# Varying a minibinder against the minor tail protein

Our target is the minor tail protein: MNFNSYTVTVDFEGLELPLPNNYRYITRDSNGFIQGWRNKPTDTEFGMSGGEELPITFGHQSSNEELKTVIRKYRRRGNTGLIAITGAVE

We start from this minibinder: NKYTHLVNNLQKLLFLVEQDAPPKFINILLKKIRKIVKKKGLDPKIYAILKKVFAGGSKKQRLKAARKLLKKYRKEYMAHQ

Backbone model:
Amino acid sequence: MNFNSYTVTVDFEGLELPLPNNYRYITRDSNGFIQGWRNKPTDTEFGMSGGEELPITFGHQSSNEELKTVIRKYRRRGNTGLIAITGAVE
Amino acid sequence: NKYTHLVNNLQKLLFLVEQDAPPKFINILLKKIRKIVKKKGLDPKIYAILKKVFAGGSKKQRLKAARKLLKKYRKEYMAHQ
């Protein structure tokens, strides 16, 4: 059994967020919540959903204007259990 | 798991109450929780409690209600996994 406790600080729209090494996605929903996910989430009538997965909530962006939903993917850099998360496809 | 959306949105609601977020964000989440309770066939008392407490309750009362619901339904979510 290998223990893996690393987080990688990643950039999300200028915010430095601690993403655990088994997570691949950061989203902002239209209500302004910024969350992290292991699997690619989808936007549903109930909010962002990763199926059975509960996300990590990083914070909330308050805005008087409606925010666009954003899904940013972070790539795994290797297969050793350590993840260097580099820029994502938009 | 019929509890996943409820738990996610209760966590968001608690975060907003703790941070004294503007009412418009709280109201959006309350409406979403109402829809989840209805569409997932969950206990209607969940929304009834939230509606009553958020209509006139203090911050302390709102936190207490949200934390209690979150504690209960996080357990249900884990049991349903």

Every structure and binding outcome here is computed rather than measured.

## 1. Lys39 to Leu

Predicted binding strength for the Lys39 to Leu mutant seems about level with the starting design. In the binder's second helix, the lysine rests against the target's Phe46, and leucine does the same. Either side chain can offer the ring a hydrocarbon surface, which may be enough here. The starting design remains the current lead.

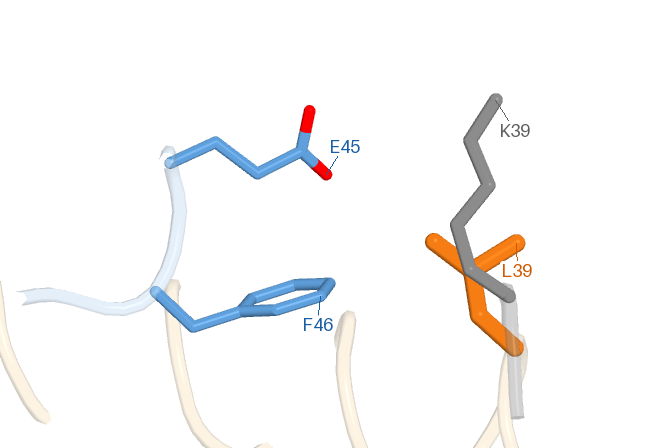
Lys39 to Leu beside target Glu45 and Phe46, with the old side chain gray, the new one orange and target residues blue. Here and below, any dashes link polar atoms that lie close in one sampled model; a bond that most other predictions lack is treated as absent in the text.

## 2. Thr4 to Val

Thr4 to Val improves predicted binding. This threonine, in the first helix, hydrogen-bonds to the target's Glu52. Valine has nearly the same shape, with a methyl in place of the hydroxyl. It gives up the bond, stays against Glu52 and also reaches target Leu54, so the nonpolar contact appears to be worth more. We carry Val4 forward.

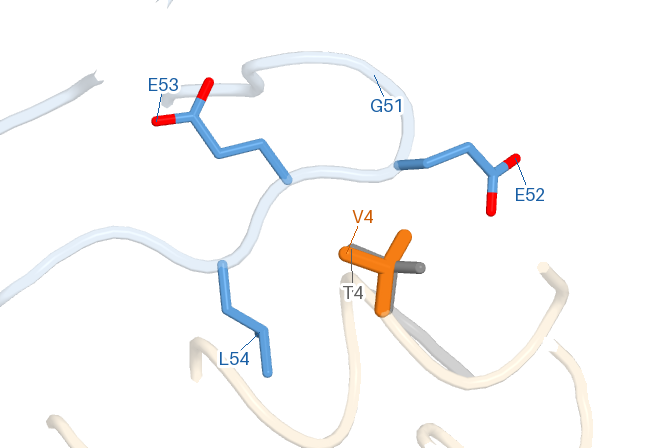
Thr4 to Val, with target Glu52 and Leu54.

## 3. Lys32 to Arg

Next is Lys32 to Arg, and computed affinity roughly matches the current lead. Both side chains are long and positive, and both lean from the second helix onto target Phe46. Arginine finds no new partner, and we keep the lysine.

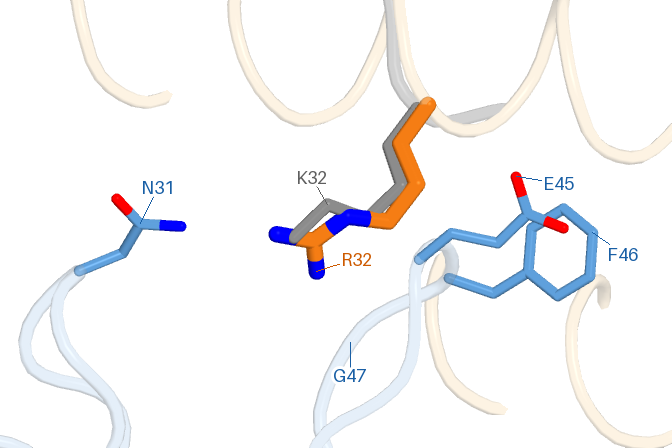
Lys32 to Arg near target Asn31, Glu45 and Phe46.

## 4. Leu16 to Ala

If you change Leu16 to Ala, modelled binding more or less stays put. Leucine, in the first helix, touches target Phe33 and His60, while the short alanine reaches only Phe33. Elsewhere, binder Gln19 gains a hydrogen bond to the His60 backbone and binder Gln11 meets target Thr57, perhaps offsetting the loss. Leu16 stays.

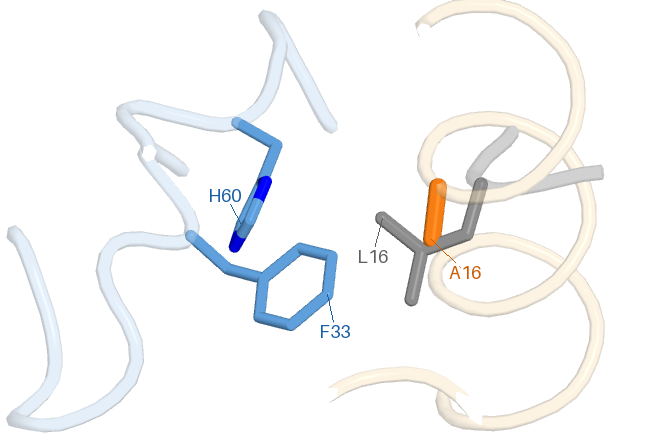
Leu16 to Ala, with target Phe33 and His60.

## 5. Leu29 to Ile

If we introduce Leu29 to Ile, what we see is tighter predicted binding. Both isomers sit against target Phe33 from the second helix. Isoleucine branches closer to the backbone and may fit the ring better, but the surrounding contacts show losses as well as a gain, and don't settle the reason. Ile29 joins the current lead.

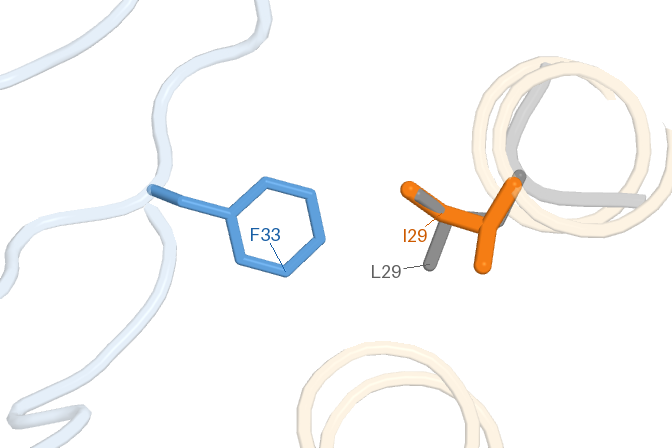
Leu29 to Ile beside target Phe33.

## 6. Phe25 to Tyr

Binding strength for the Phe25 to Tyr mutant is predicted to be on a par with the current lead. Either ring, in the second helix, lies against target Asn31, His60 and Ser62. The added hydroxyl bonds to the backbone of target Ser63, possibly just replacing a bond to water. We keep Phe25.

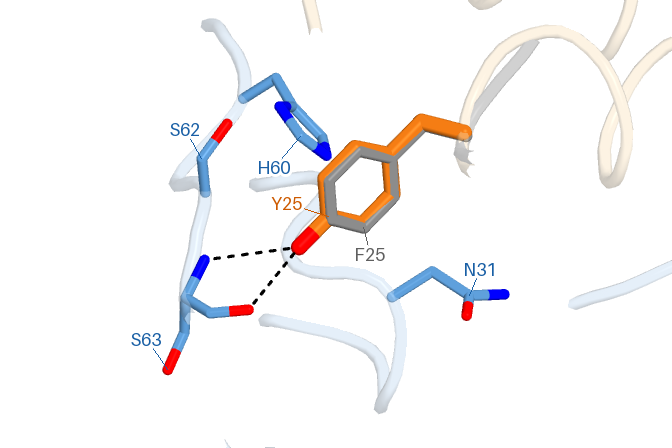
Phe25 to Tyr among target Asn31, His60, Ser62 and Ser63.

## 7. Leu16 to Arg

Leu16 to Arg greatly weakens predicted binding. Arginine still touches target Phe33, but trades packing against target His60 for a hydrogen bond, and binder Phe25 loses its own contact with that histidine. Remember that alanine is tolerated here, so the likely trouble is fitting a long, charged group beside these rings. We retain Leu16.

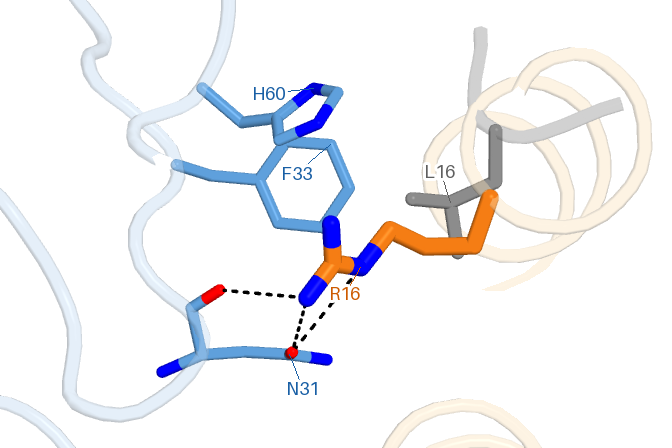
Leu16 to Arg, with target Asn31, Phe33 and His60.

## 8. Ile29 to Met

With Ile29 to Met on the binder, computed affinity falls below the current lead. Methionine keeps the contact with target Phe33, although neighbouring binder Ile28 loses touch with target Asn31. A flexible, unbranched chain may fit less snugly than isoleucine, which we keep.

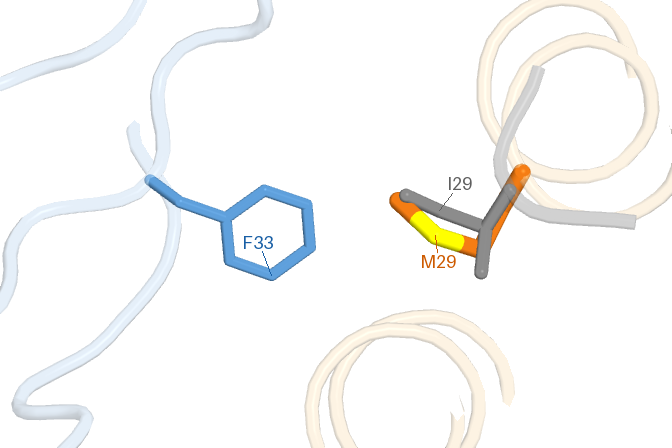
Ile29 to Met beside target Phe33.

## 9. Ile29 to Arg

If you change Ile29 to Arg, predicted binding goes down. Where isoleucine sits firmly against target Phe33, arginine only grazes that ring and target Asn31, and binder Ile28 again parts from Asn31. A charged tip seems a poor substitute for compact hydrocarbon. Ile29 stays.

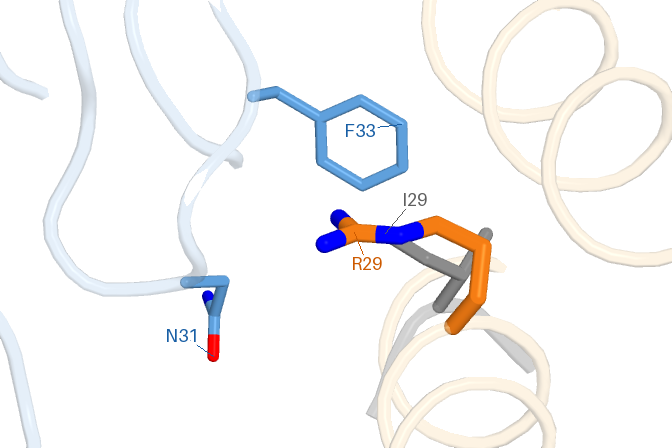
Ile29 to Arg near target Asn31 and Phe33.

## 10. Phe15 to His

If we introduce Phe15 to His, we see essentially steady binding in the model. This first-helix phenylalanine lies across target Thr57, Phe58 and Gly59, whereas histidine touches only Thr57. That suggests the large ring contributes little overall. The current lead is unchanged.

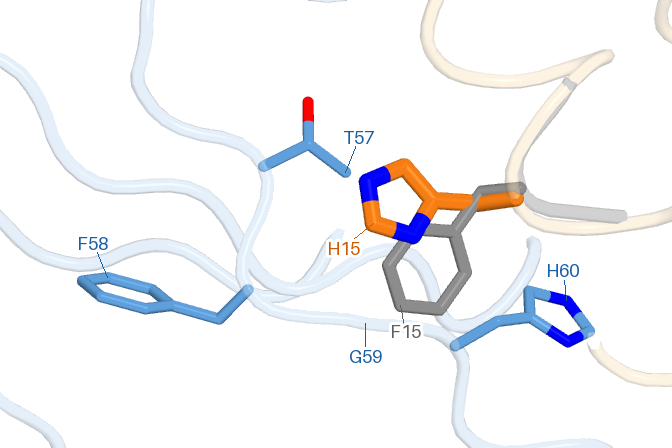
Phe15 to His along target Thr57 through His60.

## 11. Asn8 to Tyr

Predicted binding strength for the Asn8 to Tyr mutant is far lower than for the current lead. From the first helix, asparagine hydrogen-bonds to the target's Gln35 and Met48 backbone while resting on Pro55. Tyrosine makes new contacts, including target Trp37 and nearby backbone, but loses the original bonds. Binder Val4 and Val7 also come away from target Leu54, so the ring probably disrupts a close fit. We keep Asn8.

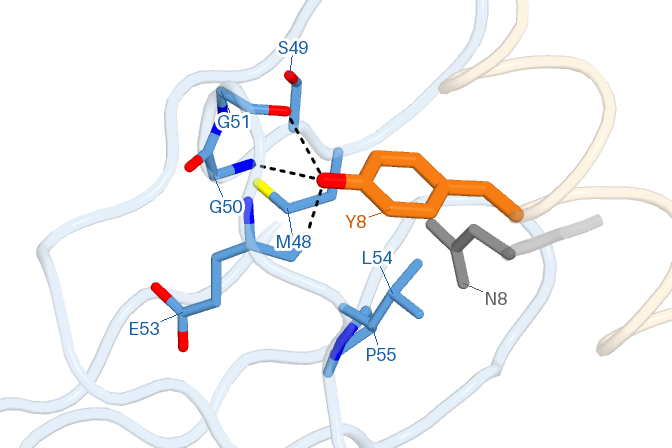
Asn8 to Tyr, with target Met48, Ser49, Leu54 and Pro55.

## 12. Gln81 to Trp

Gln81 to Trp weakens modelled binding. The binder's last residue hardly reaches target Glu52 as glutamine, and settles against it as tryptophan. That added contact doesn't explain the drop, though a large, greasy ring is an unlikely partner for a carboxylate. Gln81 stays.

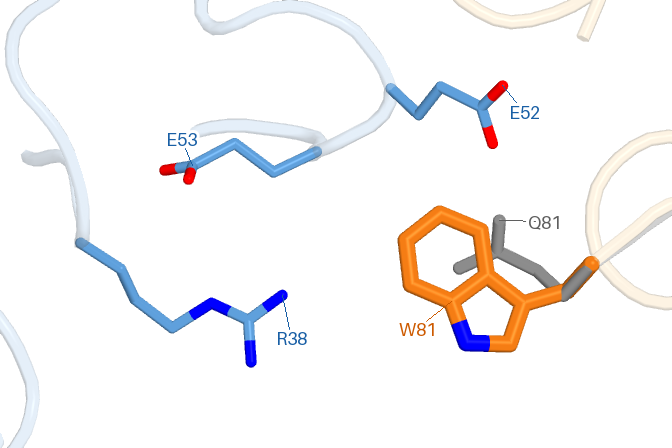
Gln81 to Trp near target Arg38, Glu52 and Glu53.

## 13. Lys35 to Met

Now take Lys35 to Met, where expected affinity is close to the current lead. This second-helix lysine forms a salt bridge with target Glu45 and touches Phe46. Methionine contacts both without the charge, while binder Lys32 gains a bond to the Glu45 backbone and contact with Phe46, which may compensate. We keep Lys35.

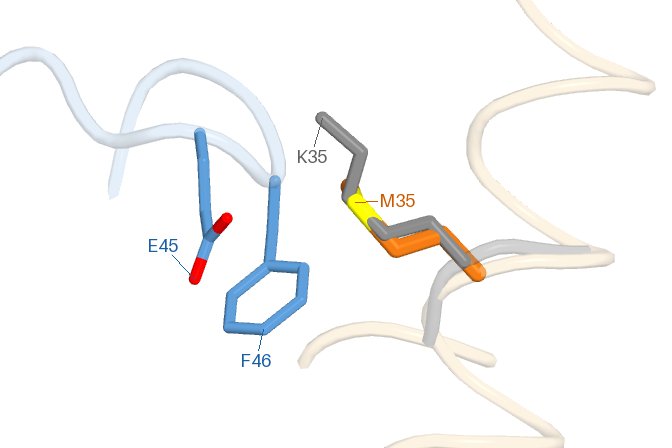
Lys35 to Met beside target Glu45 and Phe46.

## 14. Phe15 to Thr

If you change Phe15 to Thr, predicted binding goes up. Threonine lets go of target Phe58 but holds Thr57 and Gly59, and Pro22, in a binder loop, now meets target Ser62. Smaller than either phenylalanine or histidine, threonine may let this end of the binder settle closer. We carry Thr15 forward.

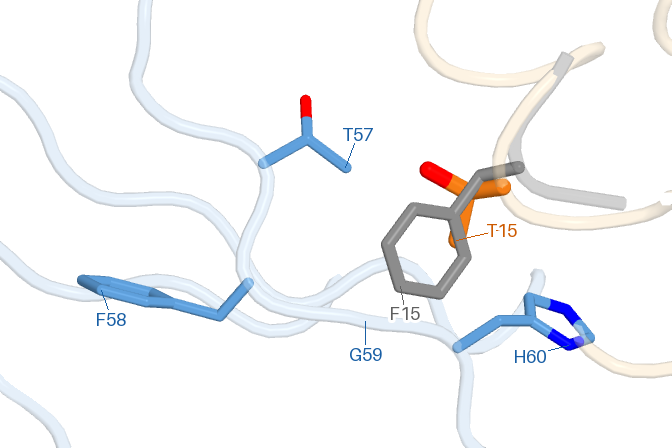
Phe15 to Thr along target Thr57 through His60.

## 15. Asn8 to Tyr

If we introduce Asn8 to Tyr with Thr15 in place, we see much looser predicted binding. The bonds to target Gln35 and Met48 disappear again, and this time tyrosine lies against target Ser49, Leu54 and Pro55 with no hydrogen bond of its own. The large loss in both backgrounds suggests this site needs the small amide, so Asn8 stays.

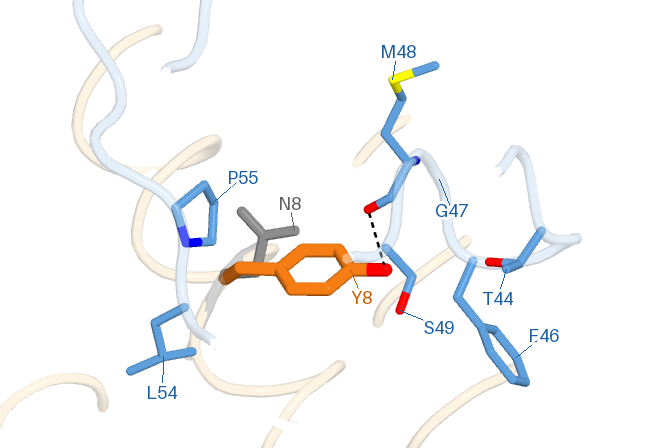
Asn8 to Tyr near target Met48, Ser49, Leu54 and Pro55.

## 16. Phe25 to Tyr

Computed binding strength for Phe25 to Tyr, now alongside Thr15, seems level with the current lead. Tyrosine keeps the contacts with target His60 and Ser62, adding Asn31 and a bond to the Ser63 backbone. Once again, an extra hydrogen bond brings no clear benefit, and we retain Phe25.

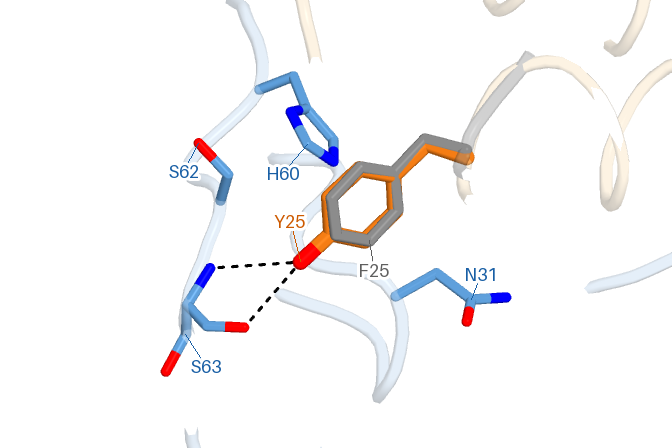
Phe25 to Tyr, with target Asn31, His60, Ser62 and Ser63.

## 17. Asn1 to Glu

Asn1 to Glu has no clear effect on predicted binding. The binder's first residue makes a backbone hydrogen bond to target Glu52, which survives the swap. Glutamate brings like charges together, but a mobile chain end may soften that repulsion. We keep Asn1.

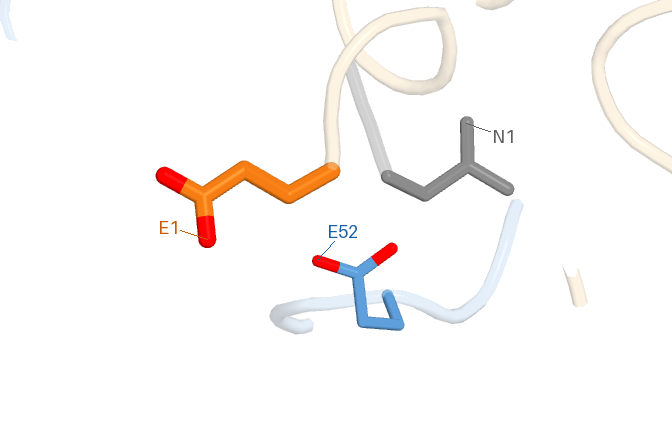
Asn1 to Glu beside target Glu52.

## What this target wants from a binder

The best design combines Thr4 to Val, Leu29 to Ile and Phe15 to Thr, and is predicted to bind far better than the start, with a confidently modelled interface.

Here is its sequence: NKYVHLVNNLQKLLTLVEQDAPPKFINIILKKIRKIVKKKGLDPKIYAILKKVFAGGSKKQRLKAARKLLKKYRKEYMAHQ

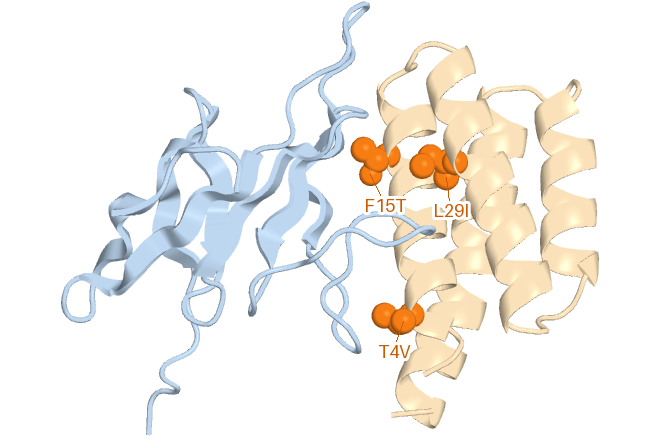
The final complex, with the target pale blue, the binder pale orange and side chains that differ from the start as orange spheres.

The binder's first two helices carry most of the interface. Along the first, the predictions favor nonpolar Val4 against target Leu54, compact Thr15 against target Thr57 and Gly59, and the small amide of Asn8 bonded to target Gln35 and Met48. Binder Lys12 also pairs with target Asp29, and binder Asn9 bonds to the backbone of target Phe46, though no mutant tests either.

Along the second helix, they favor branched, nonpolar Ile29 on target Phe33, and accept Phe or Tyr at position 25, by target His60 and Ser62. Around target Phe46, binder positions 32, 35 and 39 each tolerate another side chain with a substantial hydrocarbon portion.

The predictions argue most strongly against tyrosine at binder position 8 and arginine at 16, and also against methionine or arginine at 29 and tryptophan at 81. On this surface, they appear to favor side chains that fit over those that simply touch more of the target.